The target is T-lymphocyte surface antigen Ly-9-like, from Perciformes.

Target sequence: MEKLTGFLLLLAALNFALAQDEVTPTYFKDGGELTLDVRPPPPEPLYNILWIINGNLVAEWIKDQVTGSVLVPLTYYRPFNGRTTLDVTTGRLVINNMTKADMGLYSVEVNNKVQNERYNAVLMKEVPQPEVVAPETCSPALDNCTLTCDADTTDAGPVTYSWKMGDGEWKESGKEMTITCRIKNPVSEKESTP

Starting antibody Fv, numbered sequentially along each chain: VH: QVQLQESGPGLVKPSETLSLTCAVSGYSISDGYSLGWIRQPPGKGLEWIGSIYSSRIIHYNPSLKSRVTISVDTSKNQFSLKLSSVTAADTAVYYCAGGAGFGQRFDNWGQGTLVTVSS VL: QSVLTQPPSVSAAPGQKVTISCSGSSSDLEFSGFSWYQQLPGTAPKLLIYDDDKRPSGIPDRFSGSKSGTSATLGITGLQTGDEADYYCGTEDSSNTLVFGGGTKLEIK

Here is the predicted structure of the unmutated complex.
């Protein structure tokens, strides 16, 4: 009896700990839009929804589960009023005109249950315009000539790089080659000009 | 009709913890109701200690935050104040107060309870 | 932390009108709603005005409130001897901290 009870308590503690470890980084650009969903999607119709950032209310809506009466009308709190929408059927939160001050840990409670998915909203710079550069000393005797996708990605990371040749075909000629690179982060992408 | 009633010891020794409970009737404290603790030293003005909204969202007076805990027992429709490490400066009438909706407007007040901090 | 300043006392005769000022020290109060509380001697405070100018049910319209910038004003007309009390303004700052003014004693002479 004690061994089974201890095992069940361990399983409950483990499940609770795993539920509280789900923090998803979510990136936004300055002045951009942030969209947060309830995950997993709730299996039942929603009768209350509370979105919270850093322990403070963003938006709420509370309905009596039995009578259907609205106890708290859909309400948005400073500084989110006027730029935020909450879909009471899905729990989706959309915030426009995001700023550095809106960074932080977002969480949601639906139907009196705190959801385990939490979102760490982080401001990210747009990627800069890249340039393809080659060293002036490229020569056939060196086997290869390395090209660089040159951009200052300070505060825009993490970034990924991609390359293409023209429209994906090889062109014959040393002087008529078109090479394009692309840099991409979670909130933006830009390509070099040919 | 909403009623609030404070209870707890009227005398607390220095360095100990002041502990008060507020019983709420006539409204569910989990359904969009704001509850707060406010104190008033004898002959002085009102000082907000902290508030809880809908049994979920707690805010504390920054000057007291290191010593204050507000908690709730939803099954009893009660909320409580603990103020640790008290001194004579914590002698005051302690009120619980509440109101429907978010925001710190208090339509309903308890009668208040005097807590004296003395050795 | 924001500070709300009220005059320590005001006085007026029965039937007259009076105003009580509440001056906020911080610009973040510009968008805050002000409340006013009446505290009769030996009793708990009673809400008179919320959201700058709204009265709860049961508060007579001779009590009025207004706001300009970070300052609020309570107006009382048709003064009665039962209006002799301490009056407190309160507002919530941008950090959800409730701040009360120091209180104004209204004397009816």
């Amino acid at each position: 009896m004690e061994k089974l009870t201890g095992f069940l308590l361990l399983l409950a503690a483990l499940n609770f700990a795993l539920a509280q470890d789900e923090v998803t980084p979510t990136y936004f650009k300055d002045g951009g839009e942030l969209t947060l969903d309830v995950r997993p999607p709730p299996p039942e119709p929603l009768y209350n929804i509370l979105w919270i950032i850093n322990g403070n209310l963003v938006a709420e809506w509370i309905k009596d589960q039995v009578t259907g009466s609205v106890l708290v009308p859909l309400t948005y709190y400073r500084p989110f009023n006027g730029r935020t929408t909450l879909d009471v059927t899905t729990g989706r939160l959309v915030i426009n005109n995001m700023t550095k001050a809106d960074m932080g840990l977002y969480s949601v409670e639906v139907n009196n249950k705190v959801q385990n998915e939490r979102y760490n909203a982080v401001l990210m710079k747009e990627v800069p315009q890249p340039e393809v550069v080659a060293p002036e000393t490229c020569s056939p005797a060196l086997d290869n000539c390395t090209l660089t996708c040159d951009a200052d990605t300070t505060d825009a990371g993490p970034v990924t790089y991609s390359w293409k040749m023209g429209d994906g075909e090889w062109k014959e000629s040393g002087k008529e080659m078109t090479i394009t690179c692309r840099i991409k982060n979670p909130v933006s992408e830009k390509e070099s000009t040919p | 009709q909403v009623q609030l009633q404070e209870s707890g010891p009227g005398l607390v020794k220095p360095s100990e913890t002041l502990s008060l409970t507020c019983a709420v009737s006539g409204y569910s404290i989990s359904d969009g109701y704001s509850l707060g603790w406010i104190r008033q030293p004898p002959g002085k003005g009102l000082e907000w200690i902290g508030s809880i909204y809908s049994s979920r969202i707690i805010h504390y007076n920054p000057s007291l935050k290191s010593r204050v805990t507000i908690s709730v027992d939803t099954s009893k429709n009660q909320f409580s104040l603990k103020l640790s490490s008290v001194t004579a400066a914590d002698t005051a009438v302690y009120y619980c107060a509440g109101g429907a909706g978010f925001g710190q407007r208090f339509d309903n007040w308890g009668q208040g309870t005097l807590v004296t901090v003395s050795s | 932390q924001s500070v709300l300043t009220q005059p320590p006392s005001v006085s007026a005769a029965p039937g007259q009108k009076v105003t009580i000022s509440c001056s906020g020290s911080s610009s973040d109060l510009e968008f805050s709603g002000f409340s006013w509380y009446q505290q009769l001697p030996g009793t708990a405070p009673k809400l008179l005005i919320y959201d700058d100018d709204k009265r709860p049910s049961g508060i007579p319209d001779r009590f009025s409130g207004s706001k300009s910038g970070t300052s609020a004003t309570l107006g009382i007309t048709g003064l009665q001897t039962g209006d002799e009390a301490d009056y407190y303004c309160g507002t919530e700052d941008s950090s959800n901290t409730l701040v009360f003014g120091g209180g104004t004693k209204l004397e009816i002479k």

Every structure and binding outcome here is computed, not measured.

How does I to H at VH position 57 affect the predicted favourability of binding? This CDR-H2 residue has no assignable contacts, since the starting design cannot be placed reliably on the target. Favourability goes down. The variant is just as hard to place, so contacts offer no explanation.

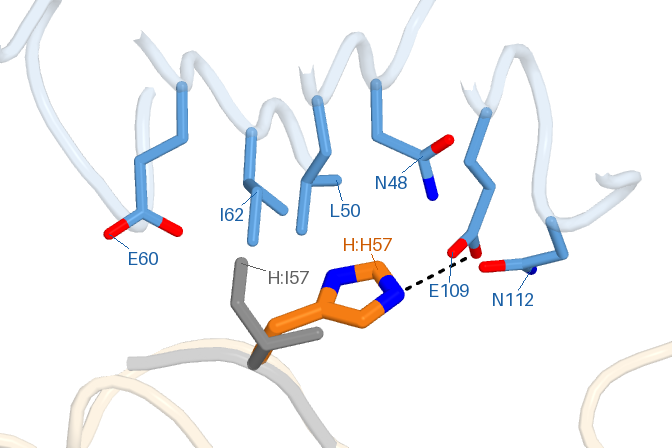
VH I57H near target L50, E60 and E109, with the old binder laid onto the new pose (old side chain gray, new orange, target blue). Throughout, dashed lines are the polar contacts of just the one model drawn; only those that persist from model to model count as bonds in the text.

Is predicted binding impaired by Y to F at VH position 53, with S to T at VL position 32? Neither original residue, in CDR-H2 or CDR-L1, has a known partner. Yes, it is impaired. The pose stays uncertain, and the lost hydroxyl cannot be separated from the added methyl.

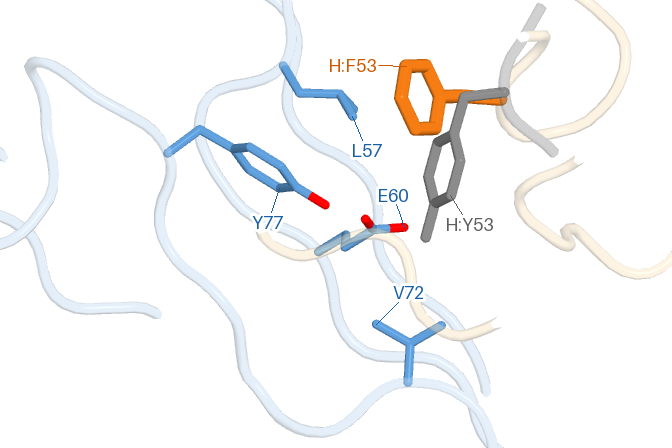
VH Y53F with target L57, E60, V72 and Y77.

What follows from D to N at VH position 31, with S to H at VH position 54? These CDR-H1 and CDR-H2 residues also lack known contacts. Predicted binding is enhanced, and this becomes the running best. A pose emerges: VH N31 rests against target L71, while VH H54 meets target L50 and hydrogen-bonds to target E109. Shedding a negative charge and adding a ring that donates hydrogen bonds may both suit this greasy, acidic surface.

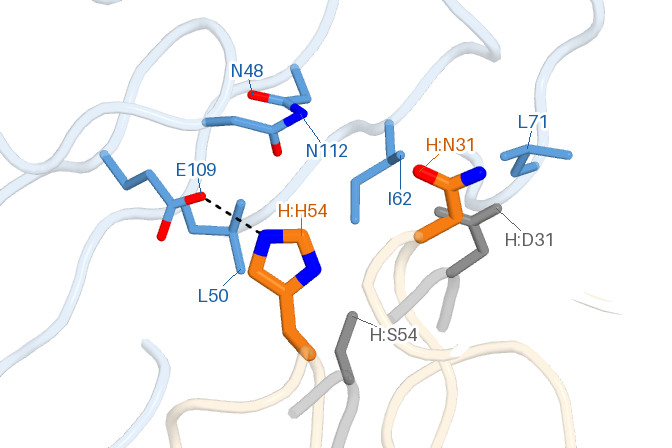
VH S54H and D31N with target L50, L71 and E109.

How does favourability respond to Y to F at VH position 27, with G to Y at VH position 101? VH Y27, in CDR-H1, grazes target L71, and VH G101, in CDR-H3, grazes target V72. The prediction falls steeply, and the pose becomes unreliable. A ring may not fit where glycine sat, though either mutation could be responsible.

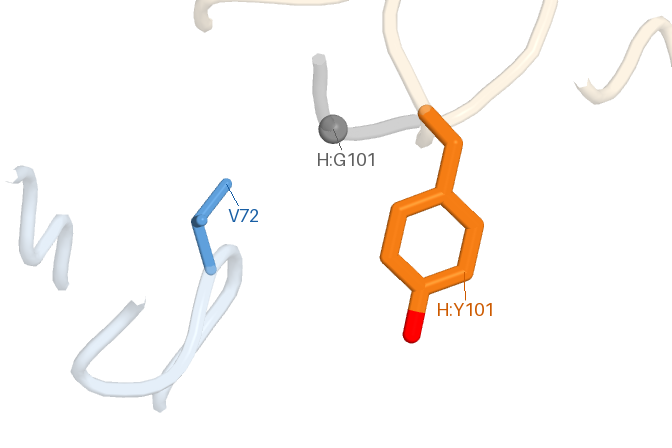
VH G101Y by target V72, with the variant laid onto the earlier pose.

Do L to T at VL position 29 and S to D at VL position 32 impair binding? In CDR-L1, L29 has no lasting contact and S32 brushes target R78. No, predicted binding is roughly preserved, and the running best stands. VL T29 remains unengaged, VL D32 only brushes the arginine, and VH H59 loses its hydrogen bond to target N56. Nearby opposite charges need not pair.

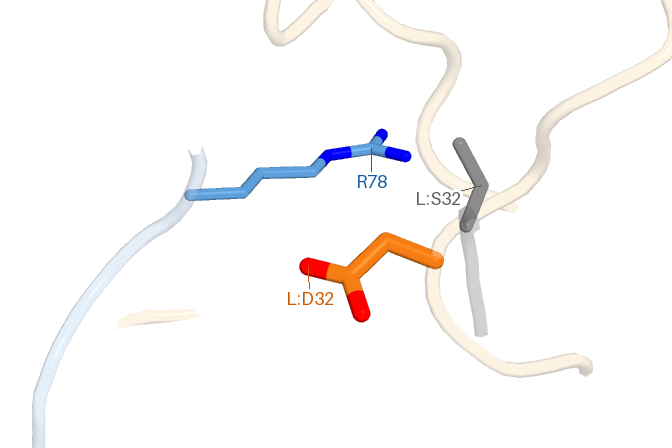
VL S32D with target R78.

What comes of G to R at VH position 101, with F to Y at VL position 31? The glycine skims target V72, and the CDR-L1 phenylalanine lies against target R78. Predicted binding is greatly reduced, with no dependable pose. Crowding at VH 101 is again plausible, but this step alone cannot show it.

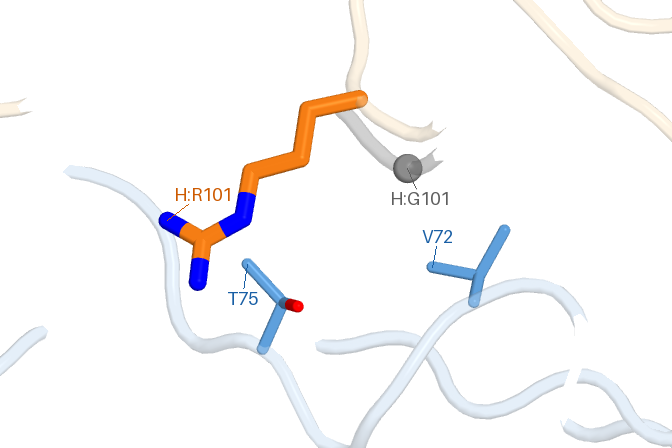
VH G101R with target V72 and T75.

How is favourability affected by S to A at VH position 30, with N to Q at VH position 31? In CDR-H1, S30 lightly contacts target N112 and N31 rests on target L71. Computed favourability drops sharply, and the binder can no longer be placed with confidence. The missing hydroxyl, the longer amide or both may disturb the loop's fit.

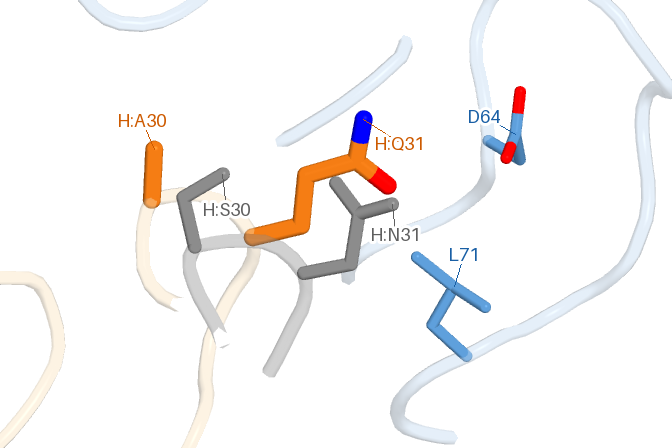
VH N31Q and S30A with target D64 and L71.

Does F to L at VL position 31 impair binding? The ring leans on target R78. No, predicted binding is about the same, and the step is not kept. Leucine only grazes that arginine, and VH R56 stops resting against target E109. The ring's contact seems dispensable.

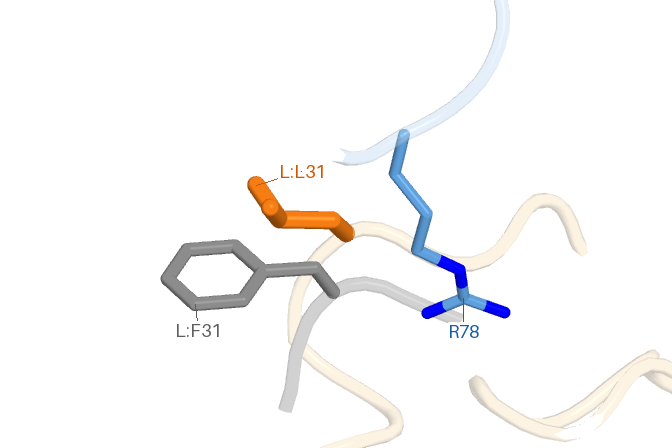
VL F31L with target R78.

What is the consequence of Y to R at both VH positions 27 and 53? VH Y27 brushes target L71, while VH Y53 lies against target L57 and E60 and hydrogen-bonds to the latter. Predicted binding is much reduced, and the pose is lost. Arginine could pair with glutamate, but may be a poor substitute for a ring that also covers leucine. The mutation at VH 27 may contribute too.

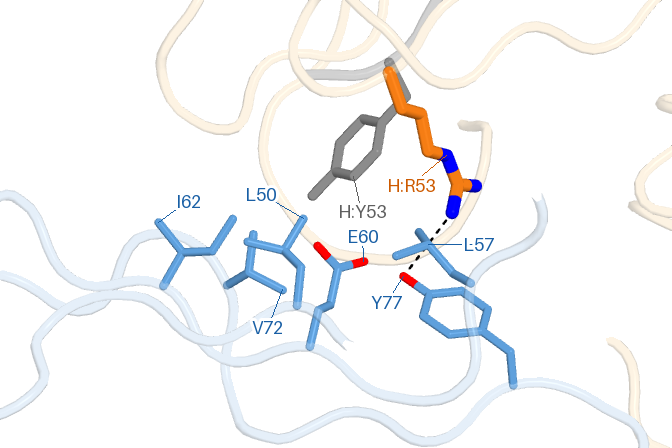
VH Y53R with target L57, E60 and Y77.

Where does favourability go with Q to F at VH position 104 and S to D at VL position 94? The CDR-H3 glutamine has no persistent partner, and the CDR-L3 serine skims target R78. The prediction hardly moves, so neither is kept. VH F104 finds no steady partner and VL D94 still only skims the arginine, suggesting that both are peripheral.

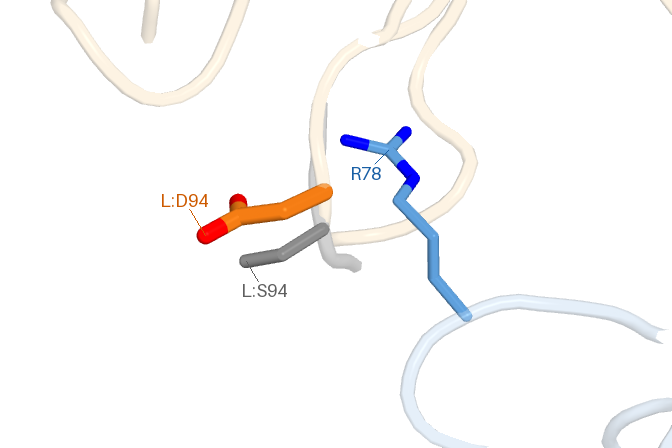
VL S94D with target R78.

Is binding impaired by F to Y at VL position 31 on its own? The phenylalanine sits against target R78. No, it is predicted to be largely preserved, and the running best is unchanged. Tyrosine touches the arginine more lightly, as leucine did. This tolerance points to VH G101R as the likely cause of the earlier pair's collapse.

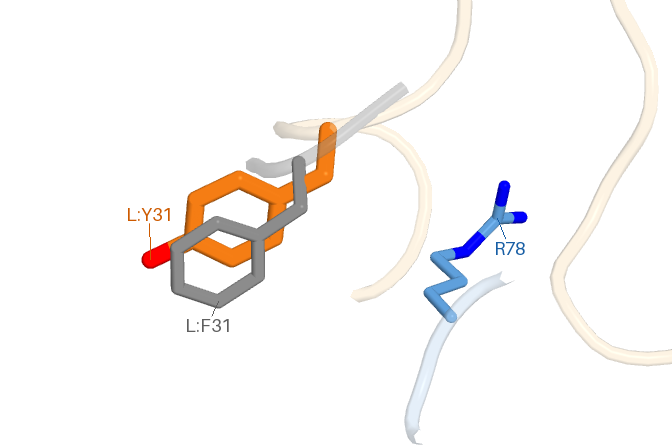
VL F31Y with target R78.

What results from A to R at VH position 100, with S to D at VL position 32? The CDR-H3 alanine has no steady contact, and the serine brushes target R78. Predicted binding is enhanced, giving a new running best. VH R100 just reaches target L71, and VL D32 forms a salt bridge with target R78. That bridge may help, but the same aspartate brought neither bridge nor gain alongside VL T29, so the credit stays with the pair.

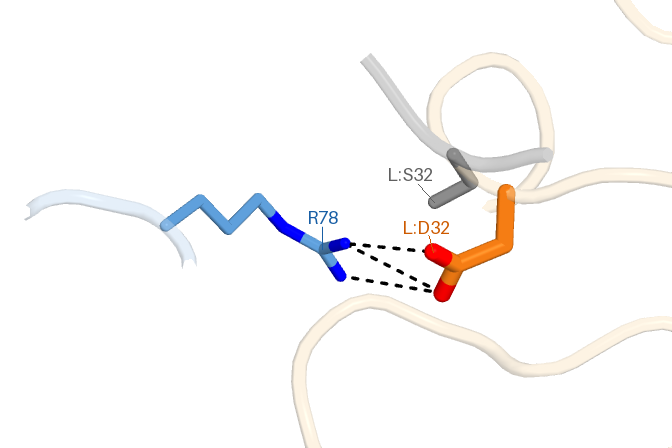
VL S32D with target R78.

How does I to Y at VH position 57 affect favourability? The isoleucine nestles against target I52 and L57. Computed favourability goes up, and the mutation joins the running best. Tyrosine keeps the contact with target I52 and hydrogen-bonds to target E109. Elsewhere, the VH F102 backbone gains hydrogen bonds to target E60 and Y77, and VL N96 to target N56. Tyrosine probably spans greasy and acidic neighbours and settles the wider interface. Histidine is shorter, and was tried before any reliable pose existed.

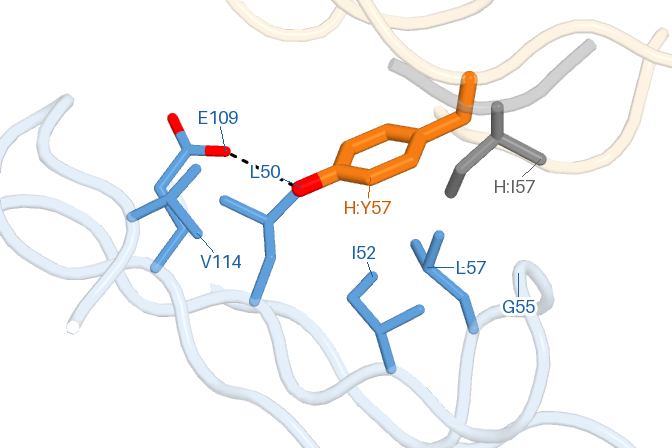
VH I57Y with target I52, L57 and E109.

Does G to Y at VH position 32 impair binding? This CDR-H1 glycine lightly touches target I62 and V72. Yes, predicted binding is severely impaired, and no trustworthy pose remains. There is probably no room for a ring, or the loop needs glycine's backbone freedom.

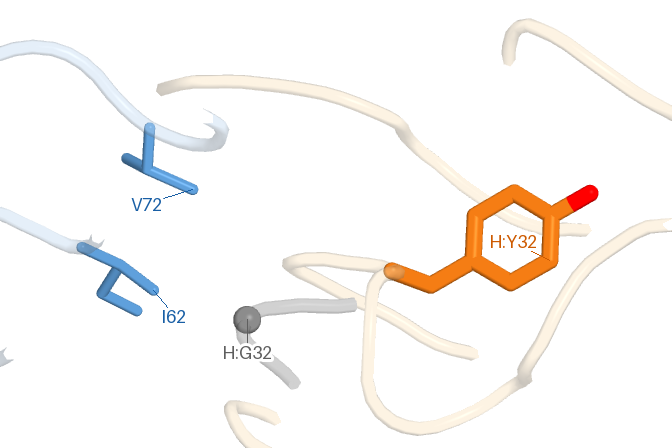
VH G32Y by target I62 and V72, with the variant laid onto the earlier pose.

Which design is best overall? It carries VH D31N, S54H, I57Y and A100R, plus VL S32D. Its predicted binding is far better than the start's, though its modelled interface is only moderately certain.

Final sequence: VH: QVQLQESGPGLVKPSETLSLTCAVSGYSISNGYSLGWIRQPPGKGLEWIGSIYHSRYIHYNPSLKSRVTISVDTSKNQFSLKLSSVTAADTAVYYCAGGRGFGQRFDNWGQGTLVTVSS VL: QSVLTQPPSVSAAPGQKVTISCSGSSSDLEFDGFSWYQQLPGTAPKLLIYDDDKRPSGIPDRFSGSKSGTSATLGITGLQTGDEADYYCGTEDSSNTLVFGGGTKLEIK

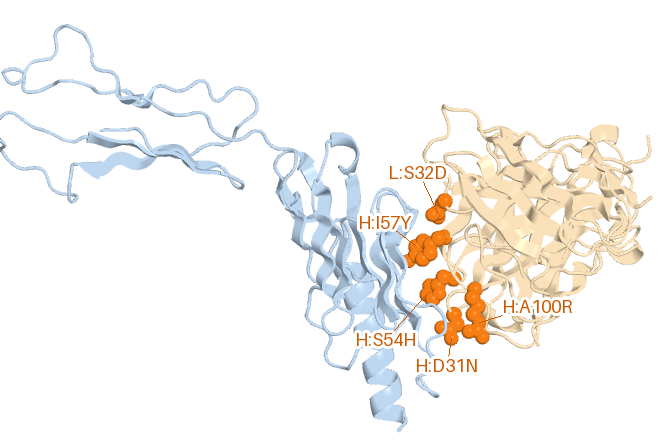
The final complex, target pale blue and binder pale orange, with side chains that differ from the start as orange spheres.

What does this target want from a binder? The predictions favour side chains that cover hydrophobic strand residues while bonding to neighbouring glutamates, chiefly from CDR-H2. VH Y53 covers target L57 and bonds to target E60. VH H54 and Y57 cover target L50 and I52 respectively, and both bond to target E109. VH R56 forms a salt bridge with that same glutamate and leans on target V114.

Around this core, the favoured design sets a compact amide, VH N31, on target L71, and an aromatic ring, VH F102, on target L57 and Y77. Polar VH H59 and VL N96 bond to target N56. Target R78 takes a hydrogen bond from the VL E30 backbone, while its bridge to VL D32 is not among the main final contacts.

The predictions discourage bulk at the VH glycines 32 and 101. Less certainly, since those mutations came in pairs, they discourage replacing VH Y27, S30, N31 or Y53. The swaps tried at VL 31, VL 94 and VH 104 offer little predicted gain.